A tryptophan near the C-terminus of the target, a phage protein from Bacillota, lies beside a phenylalanine at one end of a largely helical binding site. The starting design is a 93-residue minibinder that covers this site with its first and third helices. Every structure and every effect on binding described here is computed, and none is measured.

Target sequence: MSAKKVFTTEQAKETGRMLGISWSKFDIEQFRMGMDVELEHGTDNSRTNVTGDDPFVTGKIALAHLNEFPDYYTRLEKMEKEAEAFWEGK

Starting binder sequence: SNDDEEDERLVKKAKKFVRTVIRMGRSNVRQAVHELGAPPAVIAEMERLVDRLEDLLANVTADNAKEVVKEAMALFAEAYAMTVAEFRRVENQ

A model of the two together, with the target as the first chain:
Amino acid sequence: MSAKKVFTTEQAKETGRMLGISWSKFDIEQFRMGMDVELEHGTDNSRTNVTGDDPFVTGKIALAHLNEFPDYYTRLEKMEKEAEAFWEGK
Amino acid sequence: SNDDEEDERLVKKAKKFVRTVIRMGRSNVRQAVHELGAPPAVIAEMERLVDRLEDLLANVTADNAKEVVKEAMALFAEAYAMTVAEFRRVENQ
């Protein structure tokens, strides 16, 4: 399932500024989506609740993925949608 | 028959999906090794999760395709959570 939308574009911009992101490699929307996704992984599971609500640590994780794949969160969403389609027999 | 062709298409789709999951899971292993310096025990466990994905890929059938896709996503989520945990460990150093 897609992560809940928690971070605004402005919050993502501020976190990106603190992390030194120039936005030349990937869209800010990928980063904002990534912050939502990484917050969910940090808070939904007690084994993996390691980021808390800290946007700086959450943003570092998103940045690491986007440095390898600039469309990482689009790819992840597509994987989840494909899995849902299999579950529904489509 | 048409049933056999549909089964082959279903198996091909499921295999393509699992290969995509494996590729992204291996990306997480590379980050743990090269960016995070994760302990060998953590790397070994992440690699075991990827090995289980490879076993799913090798054993896909038309009858199990939906369960294979479910299990592949569960294994990926577990490996992904390990990557998140390693990012936090590094941040707290």

At the aromatic end, binder L10, K13, A14 and V69 surround target F86, and binder K70 rests on target W87. Binder F17, T20, V21, M24, M73 and F76 gather around target M79. The middle is more polar: binder S27 and R30 engage target E68, binder Q31 hydrogen-bonds to target H65 and the A64 backbone, and binder Y80 to target E38. At the other end, binder F87 and E91 meet target V57, K60, I61 and A64. Each step changes the baseline, the best design so far.

The R88H/E91A variant is predicted to leave the binder better able to bind the target. Both positions lie near the end of helix 3. Binder R88 only grazes target V50 and G52, whereas H88 settles against target V57. Binder A91 gives up the glutamate's salt bridge with target K60 and most of its contact with V57. The compact histidine ring may suit this valine surface, although the two effects cannot be separated. Both changes enter the baseline.

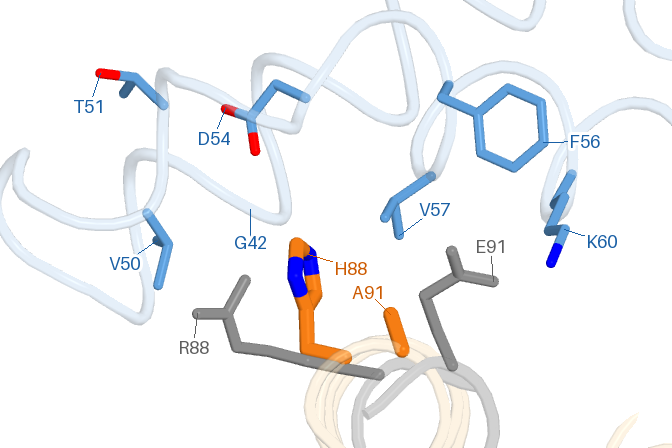
R88H/E91A near target V50, V57 and K60, with old side chains gray, new ones orange and target residues blue. Only one of the repeated predictions is pictured each time, with dashes for its possible hydrogen bonds; some don't hold up in repeat predictions, and the text doesn't count them.

S27Y/Y80N is likely a major setback. In the baseline, binder S27 on helix 1 hydrogen-bonds to target E68, while Y80 on helix 3 bonds to target E38 and lies against H41, H65 and Y72. The variant cannot be placed reliably on the target. Tyrosine may crowd the serine's position, and asparagine is probably too short to replace the ring at 80. Neither is kept.

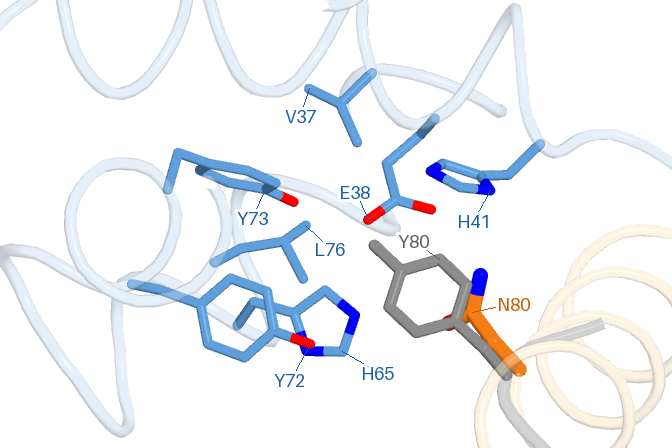
Y80N with target E38, H41, H65 and Y72.

In the model, the Q31F/F76Q change seems to hurt badly. Binder Q31 on helix 1 normally hydrogen-bonds to target H65 and the A64 backbone, and F76 on helix 3 covers target L76 and M79. No dependable complex emerges. The pair removes an amide from a polar spot and puts one on a hydrophobic patch, so either mismatch could be responsible. The baseline stands.

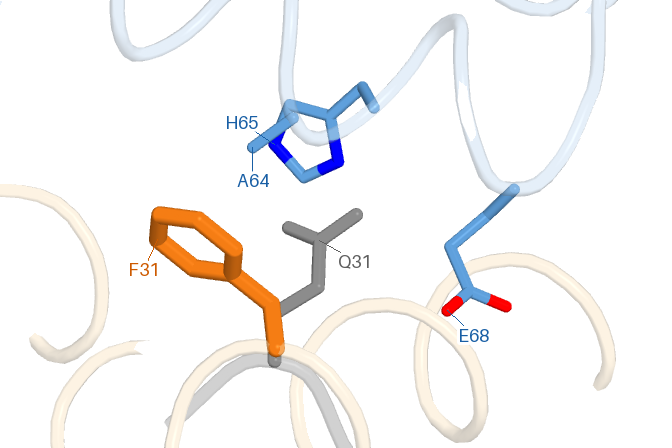
Q31F with target A64, H65 and E68.

With R30N/K66W, the binder is predicted to bind more loosely than the baseline. On helix 1, the salt bridge from binder R30 to target E68 becomes a neutral hydrogen bond. On helix 3, where K66 touches target W87, the tryptophan reaches target F86, W87 and K90 and bonds to the backbone of the first two. The added contact may fail to repay the lost charge pair, and the variant is dropped.

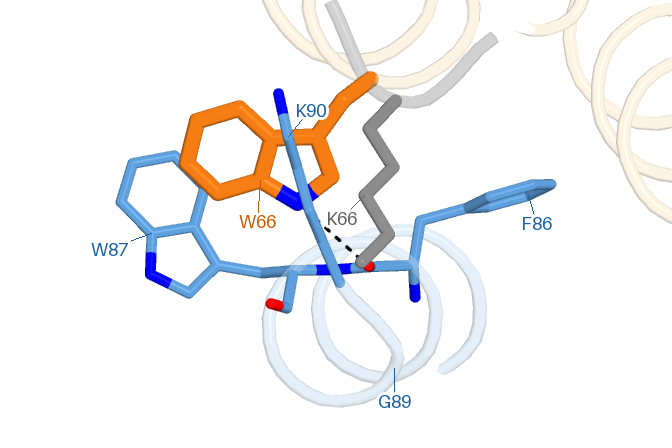
K66W with target F86, W87 and K90.

The L10M/K13L variant, modelled with the target, is seemingly a much weaker binder. Binder L10 and K13 both lean on target F86 from helix 1, and their replacement leaves the binding mode uncertain. Both new side chains are hydrophobic, which suggests that this spot needs something more specific, perhaps a particular shape or the lysine's charge. The original pair stays.

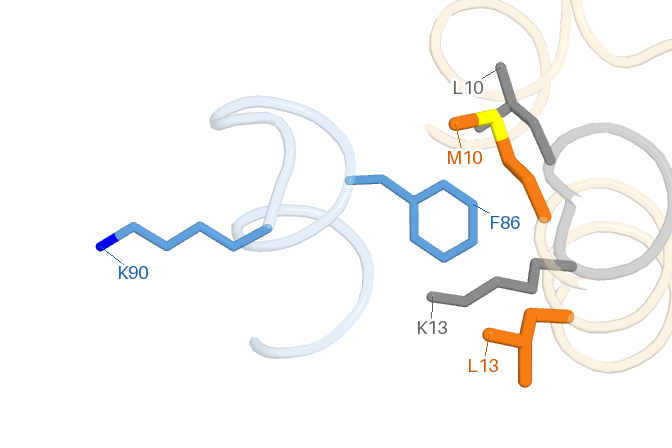
L10M/K13L with target F86 and K90.

As far as predicted binding goes, K70Y is neutral. Lysine and tyrosine at this helix 3 position both lie against target W87. The lysine's long aliphatic stem and the aromatic ring appear to serve about equally well on the indole, and the baseline keeps K70.

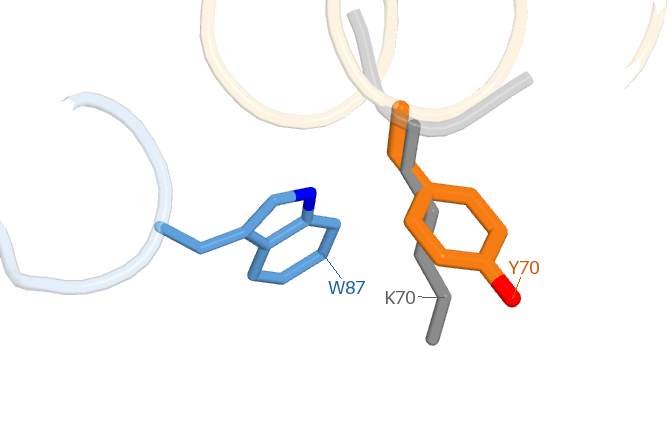
K70Y with target W87.

The S27D/F87Y variant is expected to leave the binder less able to engage the target. Binder D27 gains a hydrogen bond to target H65 and touches F69, but it replaces the serine's bond to target E68 with a nearby negative charge. On helix 3, binder Y87 contacts target I61 just as phenylalanine does. Repulsion between the carboxylates is plausible, though the tyrosine may also contribute. Neither is carried forward.

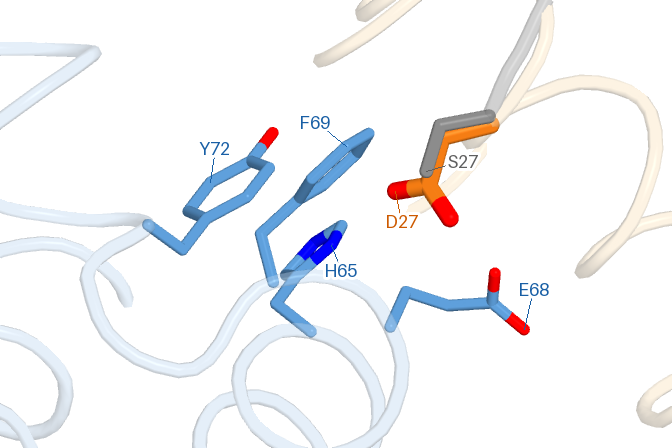
S27D with target H65, E68 and F69.

A65M/H88K is likely a setback. Binder A65 on helix 3 has only a marginal contact with target F86, and methionine finds no consistent partner. Binder K88 leaves the histidine's place on target V57 and merely brushes G42 and V50. Binder A91 moves onto V57, while binder L10 loses target F86. Neither longer side chain seems to find useful surface, and both are discarded.

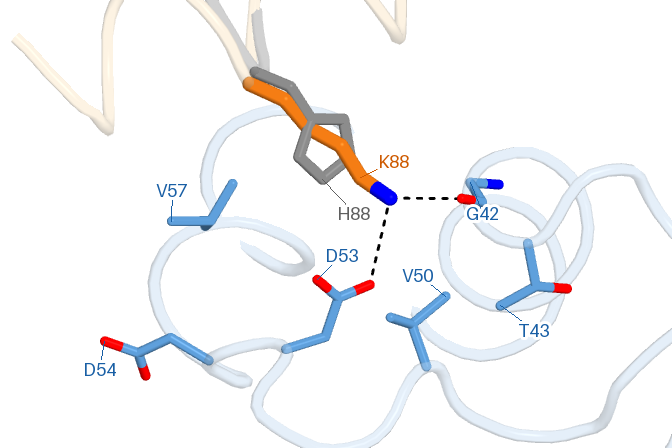
H88K with target G42, V50 and V57.

The H88M change alone seems to hurt predicted binding. Methionine contacts target V50 in place of V57. Like arginine and lysine here, it is long and flexible and does not settle on V57, which supports the inference that the histidine ring fits this position better. H88 remains.

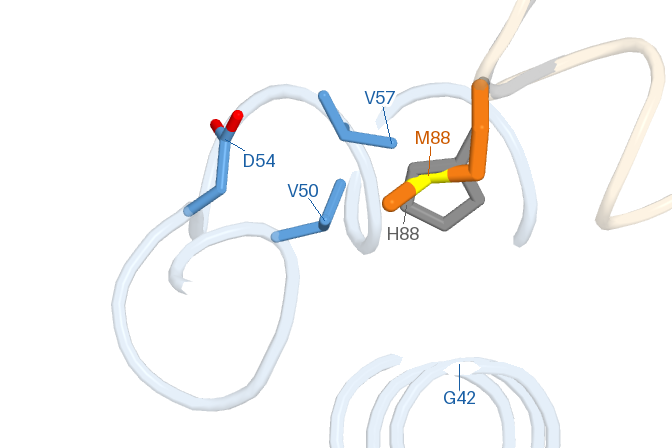
H88M with target V50 and V57.

Y80R/A81N yields a binder predicted to be about as tight as the baseline. Binder R80 trades the tyrosine's ring contacts and hydrogen bond for a salt bridge with target E38 and hydrogen bonds to H41 and Y72. Next to it, A81 scarcely reaches target N45, whereas N81 bonds to target H41. Binder F87 also picks up target K60. The polar gains may offset the lost aromatic packing, and the baseline is unchanged.

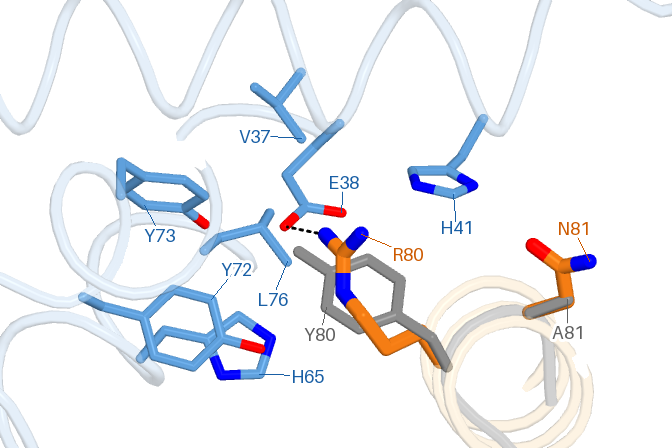
Y80R/A81N with target E38, H41, H65 and Y72.

The K13Y variant is seemingly a far weaker binder when modelled with the target. Binder K13 lies along target F86, and with tyrosine there the complex has no trustworthy arrangement. This single change shows that position 13 is sensitive in its own right. Leucine and tyrosine both lack the lysine's charge and slender shape, either of which may matter. K13 is retained.

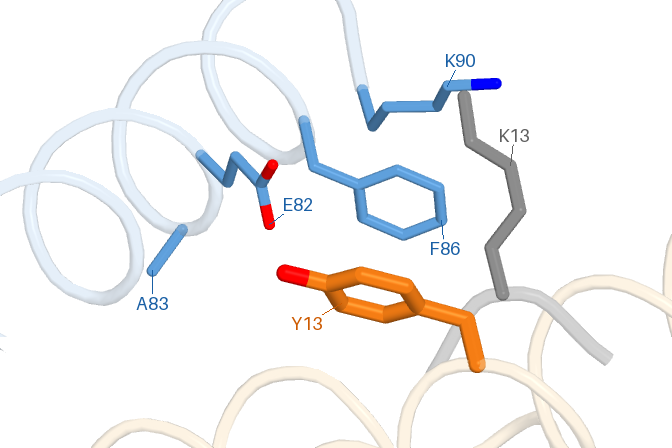
K13Y with target E82, A83, F86 and K90.

For computed binding, M24F is detrimental. Binder M24 on helix 1 fits against target Y72 and R75. Phenylalanine keeps these partners and adds target L76, while binder A91 gains target V57. The contacts do not explain the decline, although a rigid ring may fit less comfortably than a flexible chain. Methionine stays.

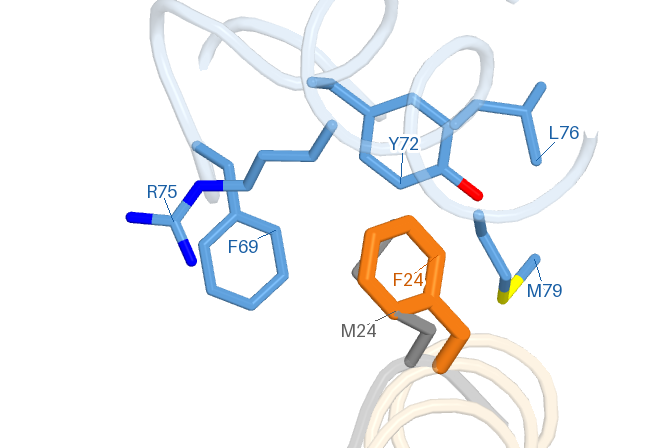
M24F with target Y72, R75 and L76.

The E67K/F87Y variant is thought, on the prediction, to be less able to bind the target. Binder E67 on helix 3 only skims target W87, and K67 makes no lasting contact. Binder Y87 again lies on target I61, and H88 gains target G42. Both variants containing F87Y fall behind, hinting that a hydroxyl is unwelcome on this nonpolar surface, but neither isolates it. The pair is set aside.

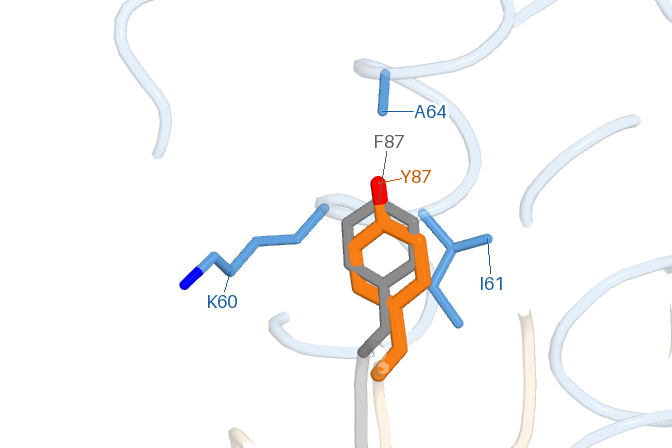
F87Y with target K60, I61 and A64.

S27I/E67L is likely a severe setback. Binder I27 touches target E68 and F69 but cannot supply the serine's hydrogen bond, and L67 remains as peripheral to target W87 as the glutamate. Elsewhere, binder N28 bonds to target Y72, and binder E35 comes close to the similarly charged target E68. A hydrocarbon against that carboxylate is a probable cost, though position 27 is never changed alone in these comparisons. The baseline holds.

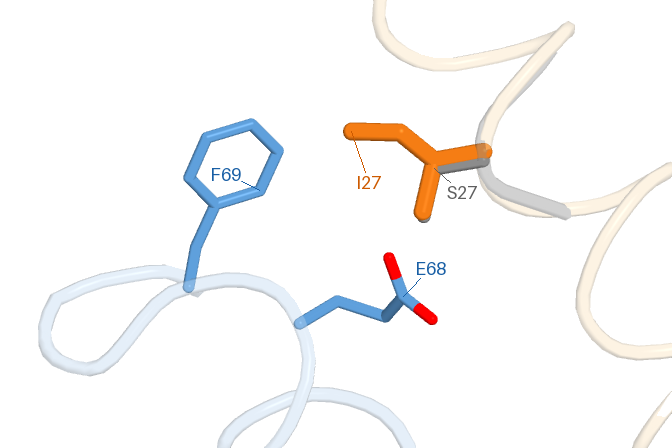
S27I with target E68 and F69.

The A81D/V84T change seems to help predicted binding. On helix 3, binder D81 replaces a faint contact with target N45 by a hydrogen bond to target H41, and T84 lies against H41 where valine lay against target I61. Binder Q31 shifts its packing from target A64 to E68, and binder E35 approaches E68 despite their shared charge. Polar side chains plausibly suit the histidine. However, N81 also bonded to it in a variant with no net gain, so that bond cannot take the credit alone. Both changes join the baseline.

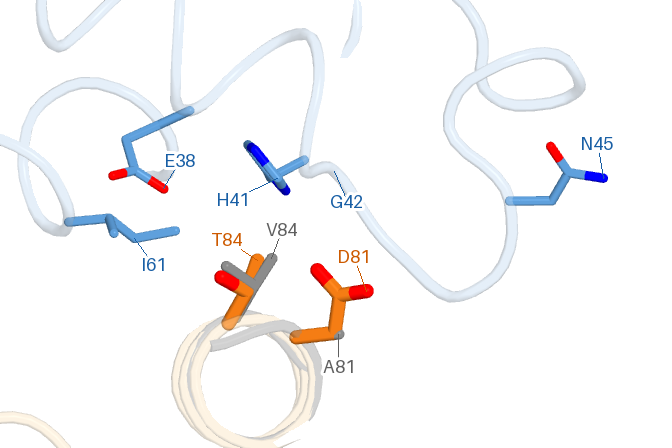
A81D/V84T with target H41, N45 and I61.

With M73I/F87M, the binder is predicted to be far looser than this new baseline. On helix 3, binder I73 keeps target M79 and A83 but loses E80, and M87 keeps target I61 but loses A64. Binder M24 gains target L76 and binder N28 bonds to target Y72, while binder Q31 and E35 draw away from target E68. Reduced coverage of two separate patches may explain the loss, and both changes are rejected.

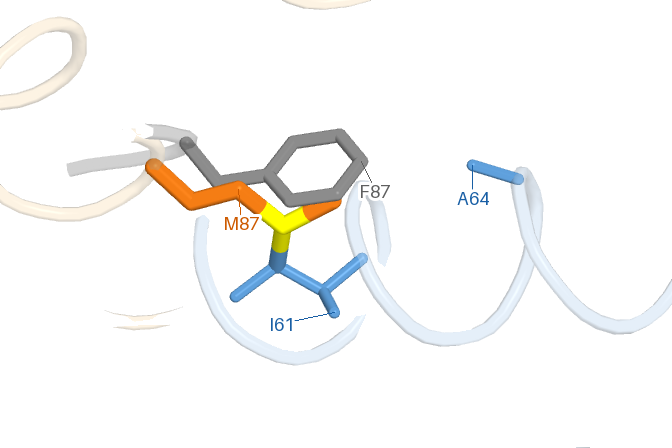
F87M with target I61 and A64.

The N28L variant, modelled in the complex, is seemingly a stronger binder. Asparagine and leucine at this helix 1 position both make only glancing contact with target H65 and Y72, so the contacts do not account for the gain. Leucine's greater helix propensity is one possible reason. The change is adopted.

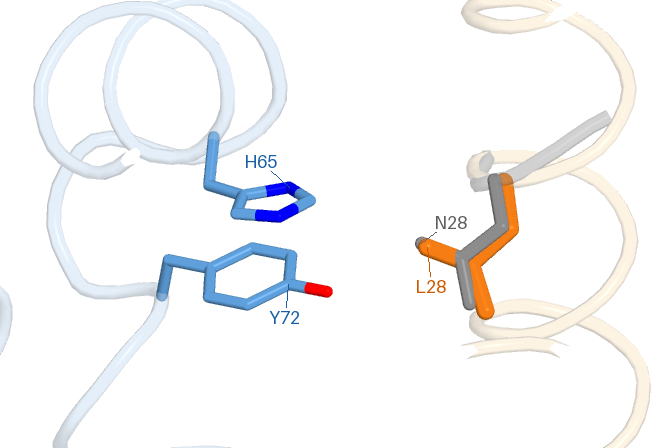
N28L with target H65 and Y72.

The best design overall is N28L/A81D/V84T/R88H/E91A. It is predicted to bind far better than the starting design, and its interface is modelled with confidence.

Final binder sequence: SNDDEEDERLVKKAKKFVRTVIRMGRSLVRQAVHELGAPPAVIAEMERLVDRLEDLLANVTADNAKEVVKEAMALFAEAYDMTTAEFHRVANQ

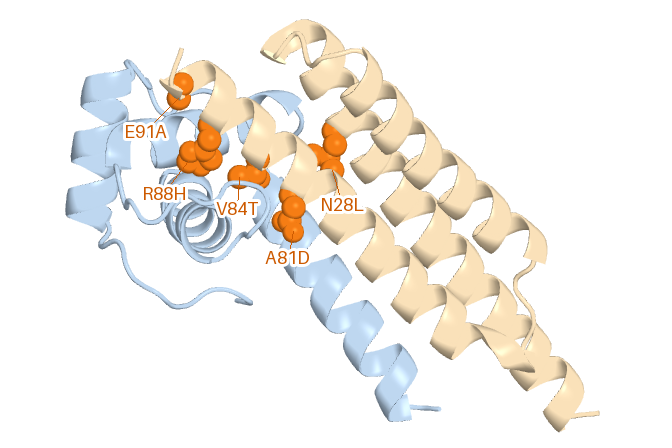
The final complex, with the target pale blue, the binder pale orange and side chains that differ from the start as orange spheres.

The predictions favor a binder that covers the target's hydrophobic patches and supplies polar partners between them. Target F86 is met by binder L10, K13, A14 and V69, with lysine clearly preferred to tyrosine at 13. Target W87 accepts lysine or tyrosine at binder position 70. Around target M79, the favored design retains the nonpolar F17, V21, M24, M73 and F76, with methionine preferred to phenylalanine at 24.

In the polar middle, the models favor a small hydrogen-bond donor at binder 27 and a positive charge at 30 for target E68, and an amide at 31 for target H65 and the A64 backbone. Leucine is preferred to asparagine at 28. Target E38 and H41 are served by a long hydrogen-bonding side chain at binder 80, tyrosine or possibly arginine, with the polar D81 and T84 alongside. Target V57, I61 and A64 are best matched by binder F87, H88 and A91.

The predictions argue against long flexible residues at binder 88 and, less directly because the changes come in pairs, against acidic or bulky residues at 27, a polar residue at 76 and replacement of M73 or F87. Extra contact alone is a poor guide, since the variants with larger rings at 24 and 66 touch more of the target yet are predicted to bind less well.